# Side-chain requirements of a minibinder against a tail assembly chaperone

This site on a tail assembly chaperone mixes nonpolar side chains with acidic and amide groups across a largely helical surface. A binder must cover the nonpolar parts while leaving the polar groups either solvated or paired. The starting design is a 63-residue minibinder with two helices joined by a loop. Nothing here is measured: all structures and effects on binding are predicted by a model.

Target sequence: MKEITKKIEYKGNEYKLVFNLNVMEEIQNKYGTVARWGEITDGGKKNEPNIKALRFGITCMINEGIEIDNDEKGTDIPLLTEKQVGRIISELGIEEVAEQMQSAVVDSTKSSEKNS

Starting binder sequence: SEEELREVKSKLEKIPVFMRQIMEFLEESKRPGSPMYKLHELMYAAFAIQYAALEKRKAELES

Backbone model:
Amino acid sequence: MKEITKKIEYKGNEYKLVFNLNVMEEIQNKYGTVARWGEITDGGKKNEPNIKALRFGITCMINEGIEIDNDEKGTDIPLLTEKQVGRIISELGIEEVAEQMQSAVVDSTKSSEKNS
Amino acid sequence: SEEELREVKSKLEKIPVFMRQIMEFLEESKRPGSPMYKLHELMYAAFAIQYAALEKRKAELES
């Protein structure tokens, strides 16, 4: 089976990004609406993609993946902080991070459907 | 199960709210070629697919 999901490595651990309603609710709680988050992340007034907003979104996606794995395996792997995720963004670059987020969104359609 | 049906119904109520919010971003964006714009296009499409699948699942669970 082909690995459609790309993984991010940090300090010897691999993390996958998960996109679901939990992630969307966290973003909505932080920014008021997902539309507001998108506007800020896309660079709006700051003239650059807002790294803090981008970092928050990715952190939610990484940590949702950790929480799902912990629940399934009965483990207690610690979540990543936004500071740790900031280091990942610095190493990969914004374009690669955006591609990883895009890949996670595509993967979410796979998990919600027993595709024919 | 009744628990799964409840979860499916909850998701069916939430997804349209997020799809509307995503569409608001897409319609008002000044950078339709950006990586974040593409991300939101993918999110909208993903939720549309999930919504359709959940409606099918709901019908299965209710039959």

Binder helix 1 runs past target L21, M24 and E25 toward target V34 and A35, and the loop meets target D42. Helix 2 faces target F19 and W37 and the target helix spanning M101 to T109. Residues belong to the binder unless assigned to the target. Each mutant is made from, and compared with, the current lead, which is the best design up to that point.

## Helix 1 and the connecting loop

The binder carrying K14R and K30P is predicted to outperform the starting design in binding the target. R14 keeps the salt bridge that lysine makes with target E25, while its packing moves from that glutamate to target L21. In the loop, K30 has no persistent contact and P30 only grazes target G44. The neighbouring R31, however, exchanges packing against target D42 for contact with target N47 and a hydrogen bond to the backbone of target G44.

Proline may restrict the loop in a way that positions R31, but the effects of the two mutations cannot be separated. Both are carried forward in the current lead.

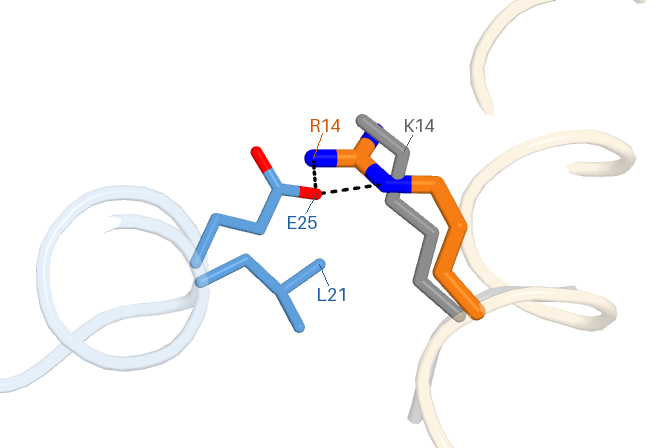
K14R beside target L21 and E25, with the old side chain in gray, the new one in orange and target residues in blue. In every panel, a dashed line is a polar contact in that particular model; the text follows the consensus of the predictions, so the two can differ.

## The target-facing side of helix 2

When H40F is introduced, predicted affinity for the target rises. Histidine touches only target W37, whereas phenylalanine also lies against target V34 and G38. A nonpolar ring plausibly suits this patch because it can cover the surface left open by glycine without burying polar nitrogens. H40F joins the current lead.

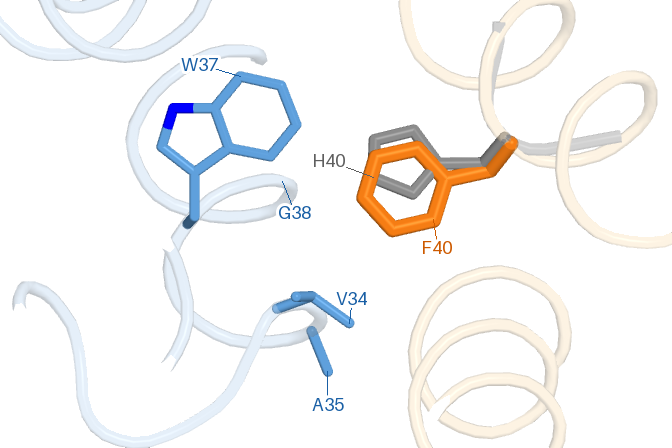
H40F with target V34, A35, W37 and G38.

The L42Y mutant is classed as neutral for predicted affinity. Tyrosine rests against target Q102, V105 and V106, just as leucine does. The larger side chain appears to fit but finds no new partner, and L42 is retained.

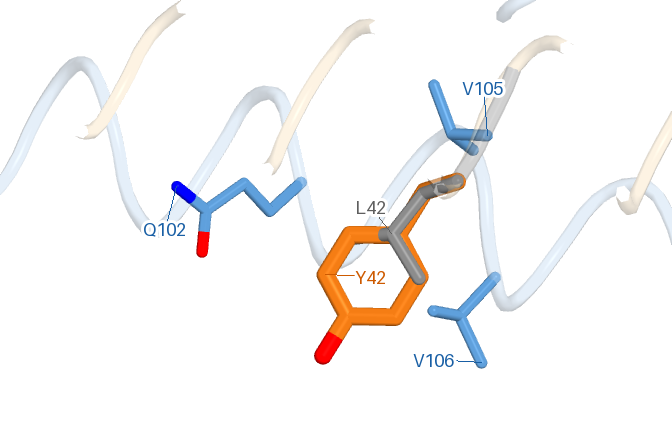
L42Y with target Q102, V105 and V106.

According to the prediction, F47E makes the binder worse at holding the target. F47 covers a hydrophobic cluster of target F19, L21 and M24, of which glutamate reaches only the methionine. Q50 also loses its hydrogen bond to target S108, although Q21 gains one to target Q28. The likely cost lies in uncovering the cluster and placing a charge beside it.

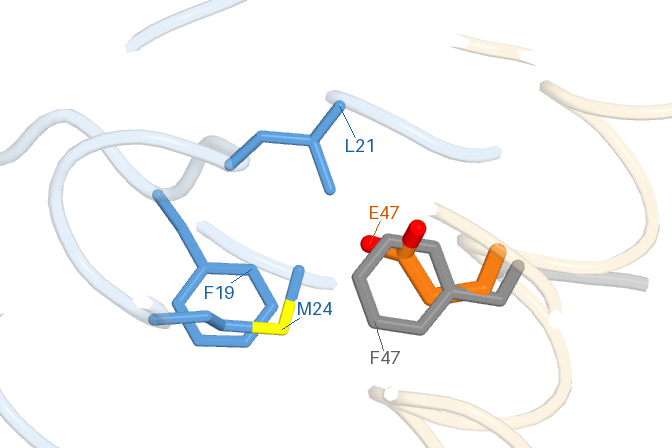
F47E with target F19, L21 and M24.

## Contacts along both helices

In the variant with F18W and A46E, modelled recognition of the target is far poorer than in the current lead. On helix 1, W18 keeps the contacts of phenylalanine with target L21, M24, E25 and Q28 but loses target V34. On helix 2, A46 only brushes target F19, V105, S108 and T109, whereas E46 meets target I4 and forms a salt bridge with target K6.

Meanwhile, Q21 stops packing against target T33, and L39 separates from target W37 and Q102. The bulkier pair may disturb the seating of the helices by more than a salt bridge can repay, though neither mutation can be blamed alone.

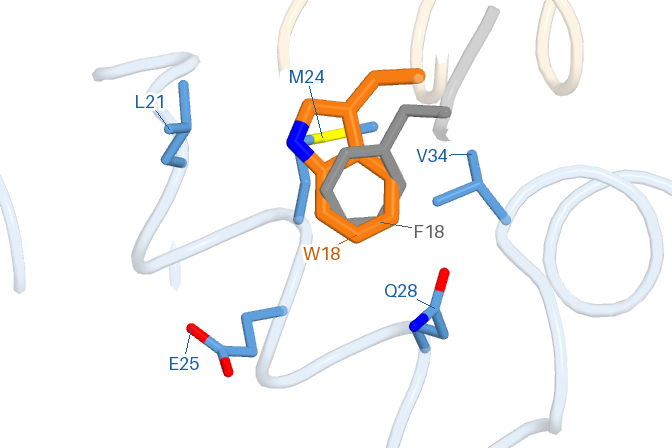
F18W with target L21, M24, E25, Q28 and V34.

The binder carrying L42F is predicted to underperform the current lead. Residue 42 leaves target Q102, V105 and V106 for target I4, K6 and F19. Nearby, L39 trades target W37 and Q102 for target F19, and P35 gains contact with target A98 but loses its backbone hydrogen bond to target Q102. This rearrangement along helix 2 may account for the decline. Ring size alone does not, since tyrosine is tolerated here.

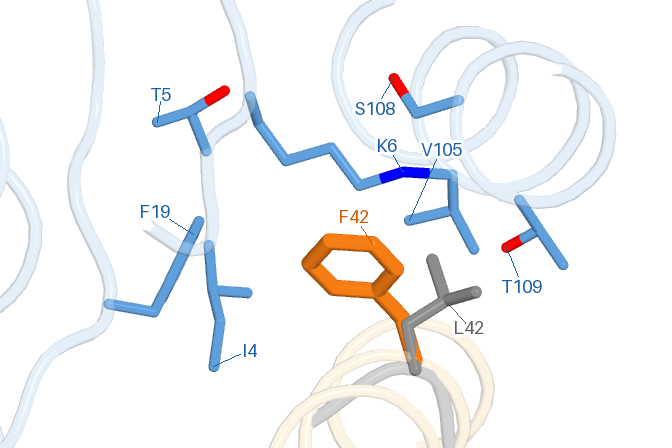
L42F with target I4, K6, F19 and V105, the old binder laid onto the new pose.

When K38I is placed in helix 2, predicted affinity holds. Isoleucine leans on target Q102 as lysine does, which suggests that this contact does not need a positive charge. The current lead keeps K38.

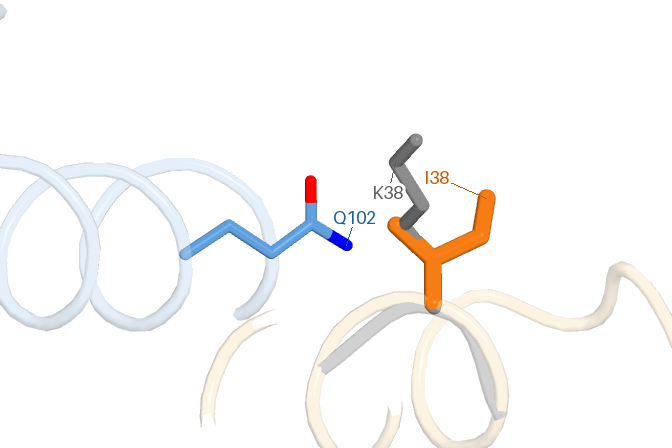
K38I with target Q102.

The mutant combining F25H and L39K is classed as strongly reducing predicted affinity. In the current lead, F25 on helix 1 lies across target A35, G38, E39 and D42, while L39 on helix 2 meets target W37, M101 and Q102. The mutant cannot be placed reliably on the target, so its contacts are unknown. A more polar ring and a charge near nonpolar side chains are both plausible liabilities.

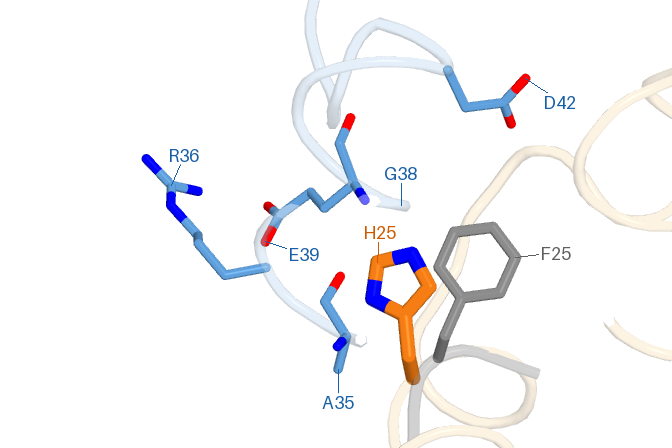
F25H with target A35, G38, E39 and D42, the variant laid onto the earlier design's pose.

According to the prediction, L42N makes the binder no better or worse at holding the target. Leucine's packing against target Q102, V105 and V106 gives way to a hydrogen bond with target Q102, and L39 loses target W37. The new polar interaction may offset the lost packing. The mutation is not adopted.

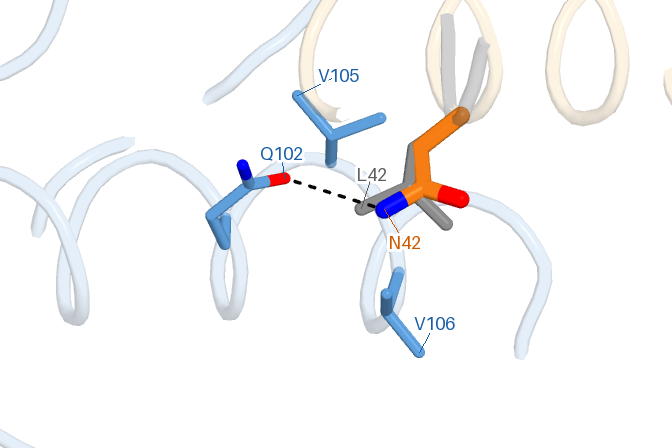
L42N with target Q102, V105 and V106.

In the L39A variant, computed recognition of the target is about equal to that of the current lead. Alanine loses target W37 and only skims target M101 and Q102, but M36 now reaches target M101 and may compensate. L39 is retained, although its bulk appears dispensable. Tolerance of alanine does not establish whether lysine alone would be tolerated.

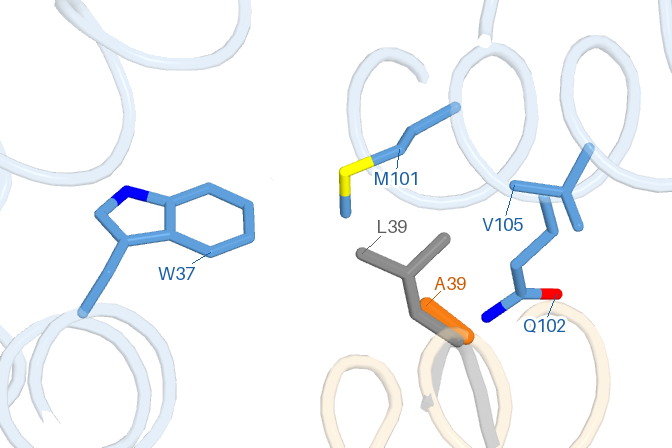
L39A with target W37, M101, Q102 and V105.

## The loop's flanks and the length of helix 2

The binder carrying F25S and M36Q is predicted to fall far short of the current lead. Serine keeps target A35 but cannot span target G38, E39 and D42 as the ring does. Q36, early in helix 2, preserves methionine's contacts with target W37, T41 and D42 and adds target G38. E24 loses target A35, and R31 returns from target G44 and N47 to pack against target D42. Loss of the ring is a plausible cause, but a polar amide at position 36 could also be costly.

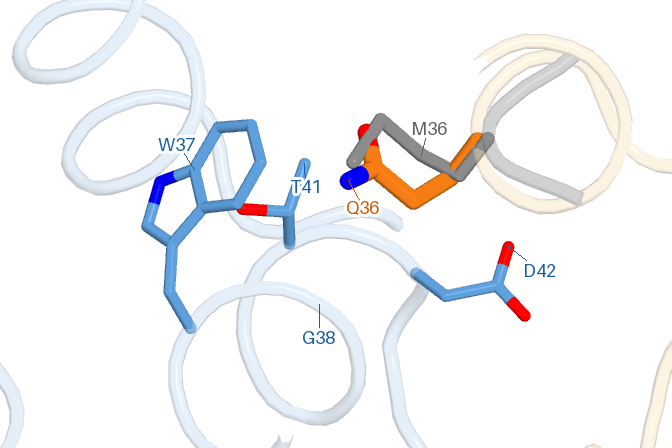
M36Q with target W37, G38, T41 and D42.

When M43V is introduced in the middle of helix 2, predicted affinity falls. Methionine bridges target F19, M24 and V105, while the shorter, branched valine misses target M24. Q21 gains a hydrogen bond to target Q28, but L39, F47 and Q50 lose their respective contacts with target W37, F19 and S108. Methionine's reach and flexibility may help its neighbours settle against the target.

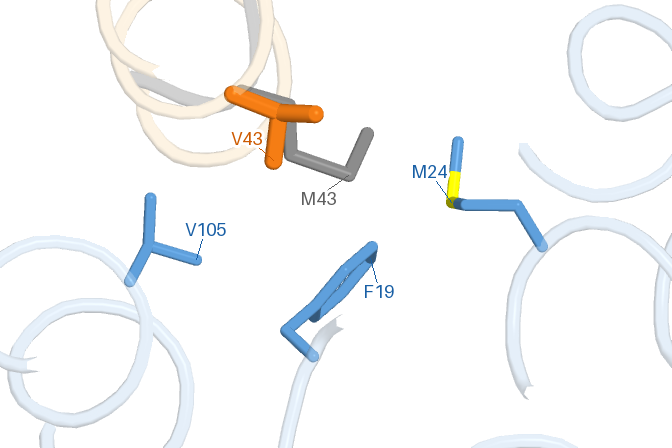
M43V with target F19, M24 and V105.

The mutant combining I49A and Q50L is classed as neutral for predicted affinity. Packing between I49 and target T109 disappears, as does the hydrogen bond from Q50 to target S108, and neither replacement makes a lasting contact. These interactions lie at the edge of the interface, where water may readily replace them. The current lead is unchanged.

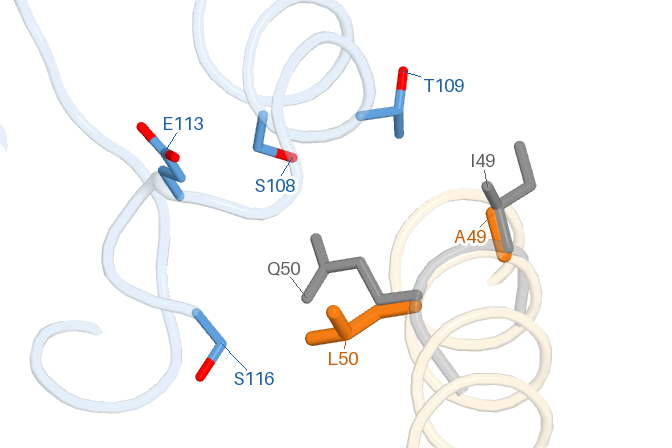
I49A and Q50L with target S108, T109, E113 and S116.

According to the prediction, F25I together with K38G makes the binder much worse at holding the target. I25 keeps target A35 and G38 and adds target V34, but loses target E39 and D42. G38 retains little of lysine's contact with target Q102. The binder shifts, forming hydrogen bonds from Q21 to the backbone of target A35 and from S29 to target D42, while Q21, E24 and R31 lose target T33, A35 and G44, respectively.

Isoleucine lacks a flat aromatic face, and glycine tends to destabilize helices, so either mutation could contribute.

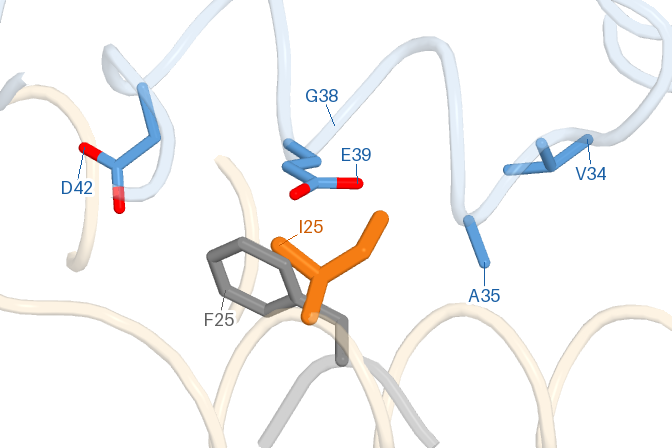
F25I with target V34, A35, G38, E39 and D42.

In the M43N variant, modelled recognition of the target is poorer than in the current lead. Asparagine still contacts target F19, M24 and V105, but F47, I49 and Q50 lose target F19, T109 and S108, respectively. New contacts link Q21 to target Q28 and L39 to target F19. An amide is probably costly to bury among these side chains. Taken with M43V, this suggests that the position needs both length and nonpolar character.

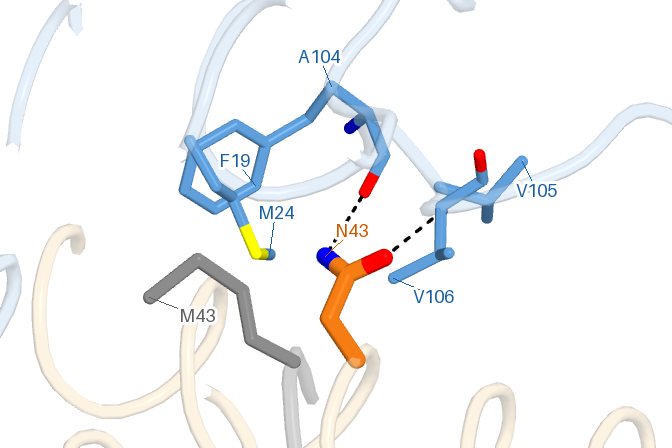
M43N with target F19, M24, A104, V105 and V106.

## The surface around target L21, V34 and W37

The binder carrying F18M and A46H is predicted to roughly match the current lead. Like phenylalanine, M18 reaches target L21, M24, E25, Q28 and V34. Where alanine makes only glancing contact, H46 sits against target F19, S108 and T109 and hydrogen-bonds to the threonine. However, K11 loses target L21 and Q50 loses its bond to target S108. The mutations may each be neutral or may cancel, and neither is kept.

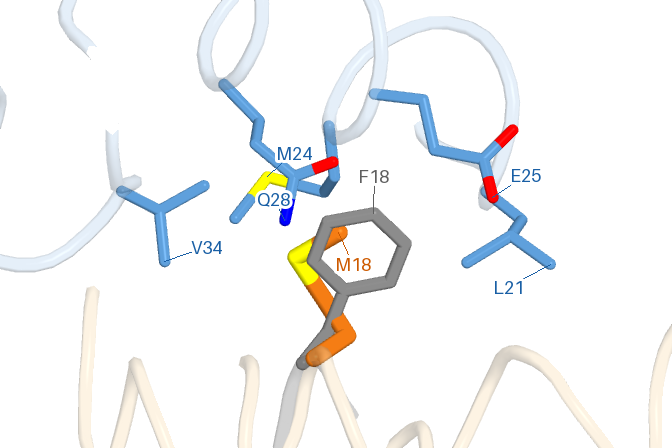
F18M with target L21, M24, E25, Q28 and V34.

When F40V is introduced, predicted affinity falls sharply. Valine makes no persistent contact where the ring covers target V34, W37 and G38, and the binder changes position. L39 moves from target W37 and Q102 to target F19, P35 loses its backbone hydrogen bond to target Q102, and L42 and Q21 pick up target K6 and Q28, respectively. Valine appears too short to anchor this part of helix 2.

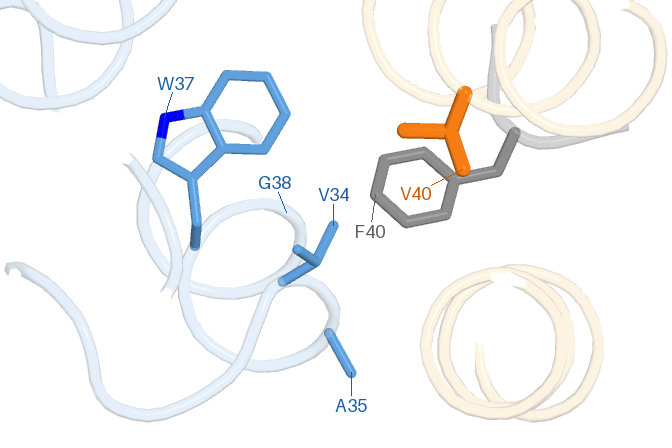
F40V with target V34, A35, W37 and G38.

The F40W mutant is classed as strongly reducing predicted affinity. Tryptophan retains target V34, W37 and G38 and adds target A35. Yet M36 and L39 both lose target W37, and the backbone of P35 no longer bonds to target Q102. The larger ring probably holds its neighbours away from the surface. Together with the histidine and valine results, this points to a site matched to the size and low polarity of phenylalanine.

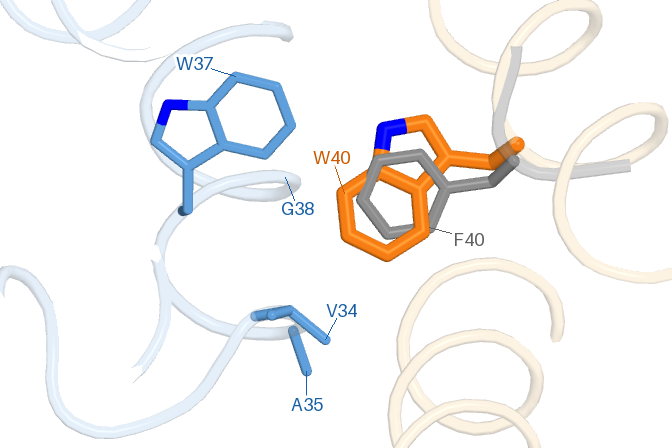
F40W with target V34, A35, W37 and G38.

In the I15V variant, computed recognition of the target is on a par with the current lead. Valine preserves this helix 1 contact with target L21, so isoleucine's extra carbon appears to add little. The hydrogen bond from Q50 to target S108 is lost, again without evident cost. I15 is retained.

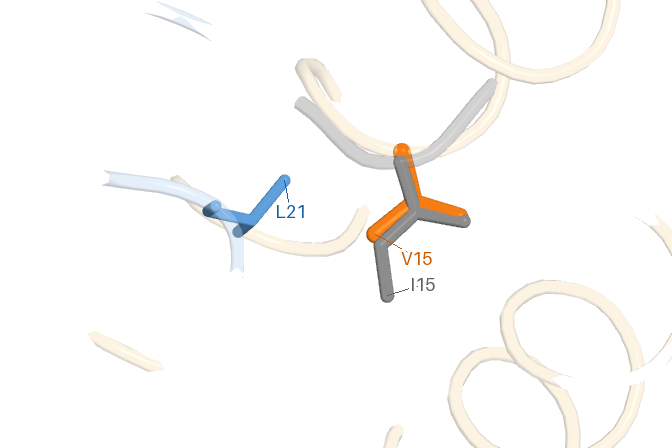
I15V with target L21.

## The interface as a whole

The best design carries K14R, K30P and H40F. It is predicted to bind far better than the starting design, and its interface is modelled with confidence.

Final binder sequence: SEEELREVKSKLERIPVFMRQIMEFLEESPRPGSPMYKLFELMYAAFAIQYAALEKRKAELES

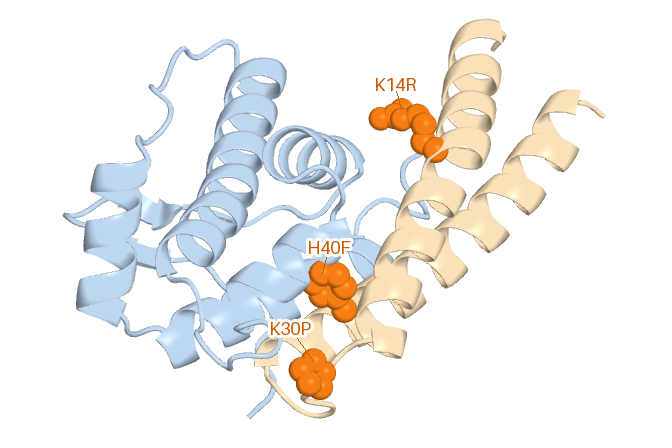
The final complex, with the target in pale blue, the binder in pale orange and side chains that differ from the start as orange spheres.

The predictions favor an interface carried by well-fitted nonpolar side chains on helix 2. These are phenylalanine at position 40 against target V34, W37 and G38, methionine at 43 across target F19, M24 and V105, and phenylalanine at 47 over target F19, L21 and M24. On helix 1, they support keeping F25 and a nonpolar residue at 18 that reaches target V34, although both positions change only in double mutants. R14 and P30 are favored as a pair, with R14 bridging to target E25 and R31 engaging target D42, G44 and N47.

There is more latitude at positions 15, 38, 39, 49 and 50, and position 42 accepts tyrosine or asparagine but not phenylalanine. The predictions disfavor a smaller or larger residue at 40, a short or polar one at 43, and a negative charge at 47. They also caution against gaining a local contact at the expense of the surrounding packing on target W37 and Q102.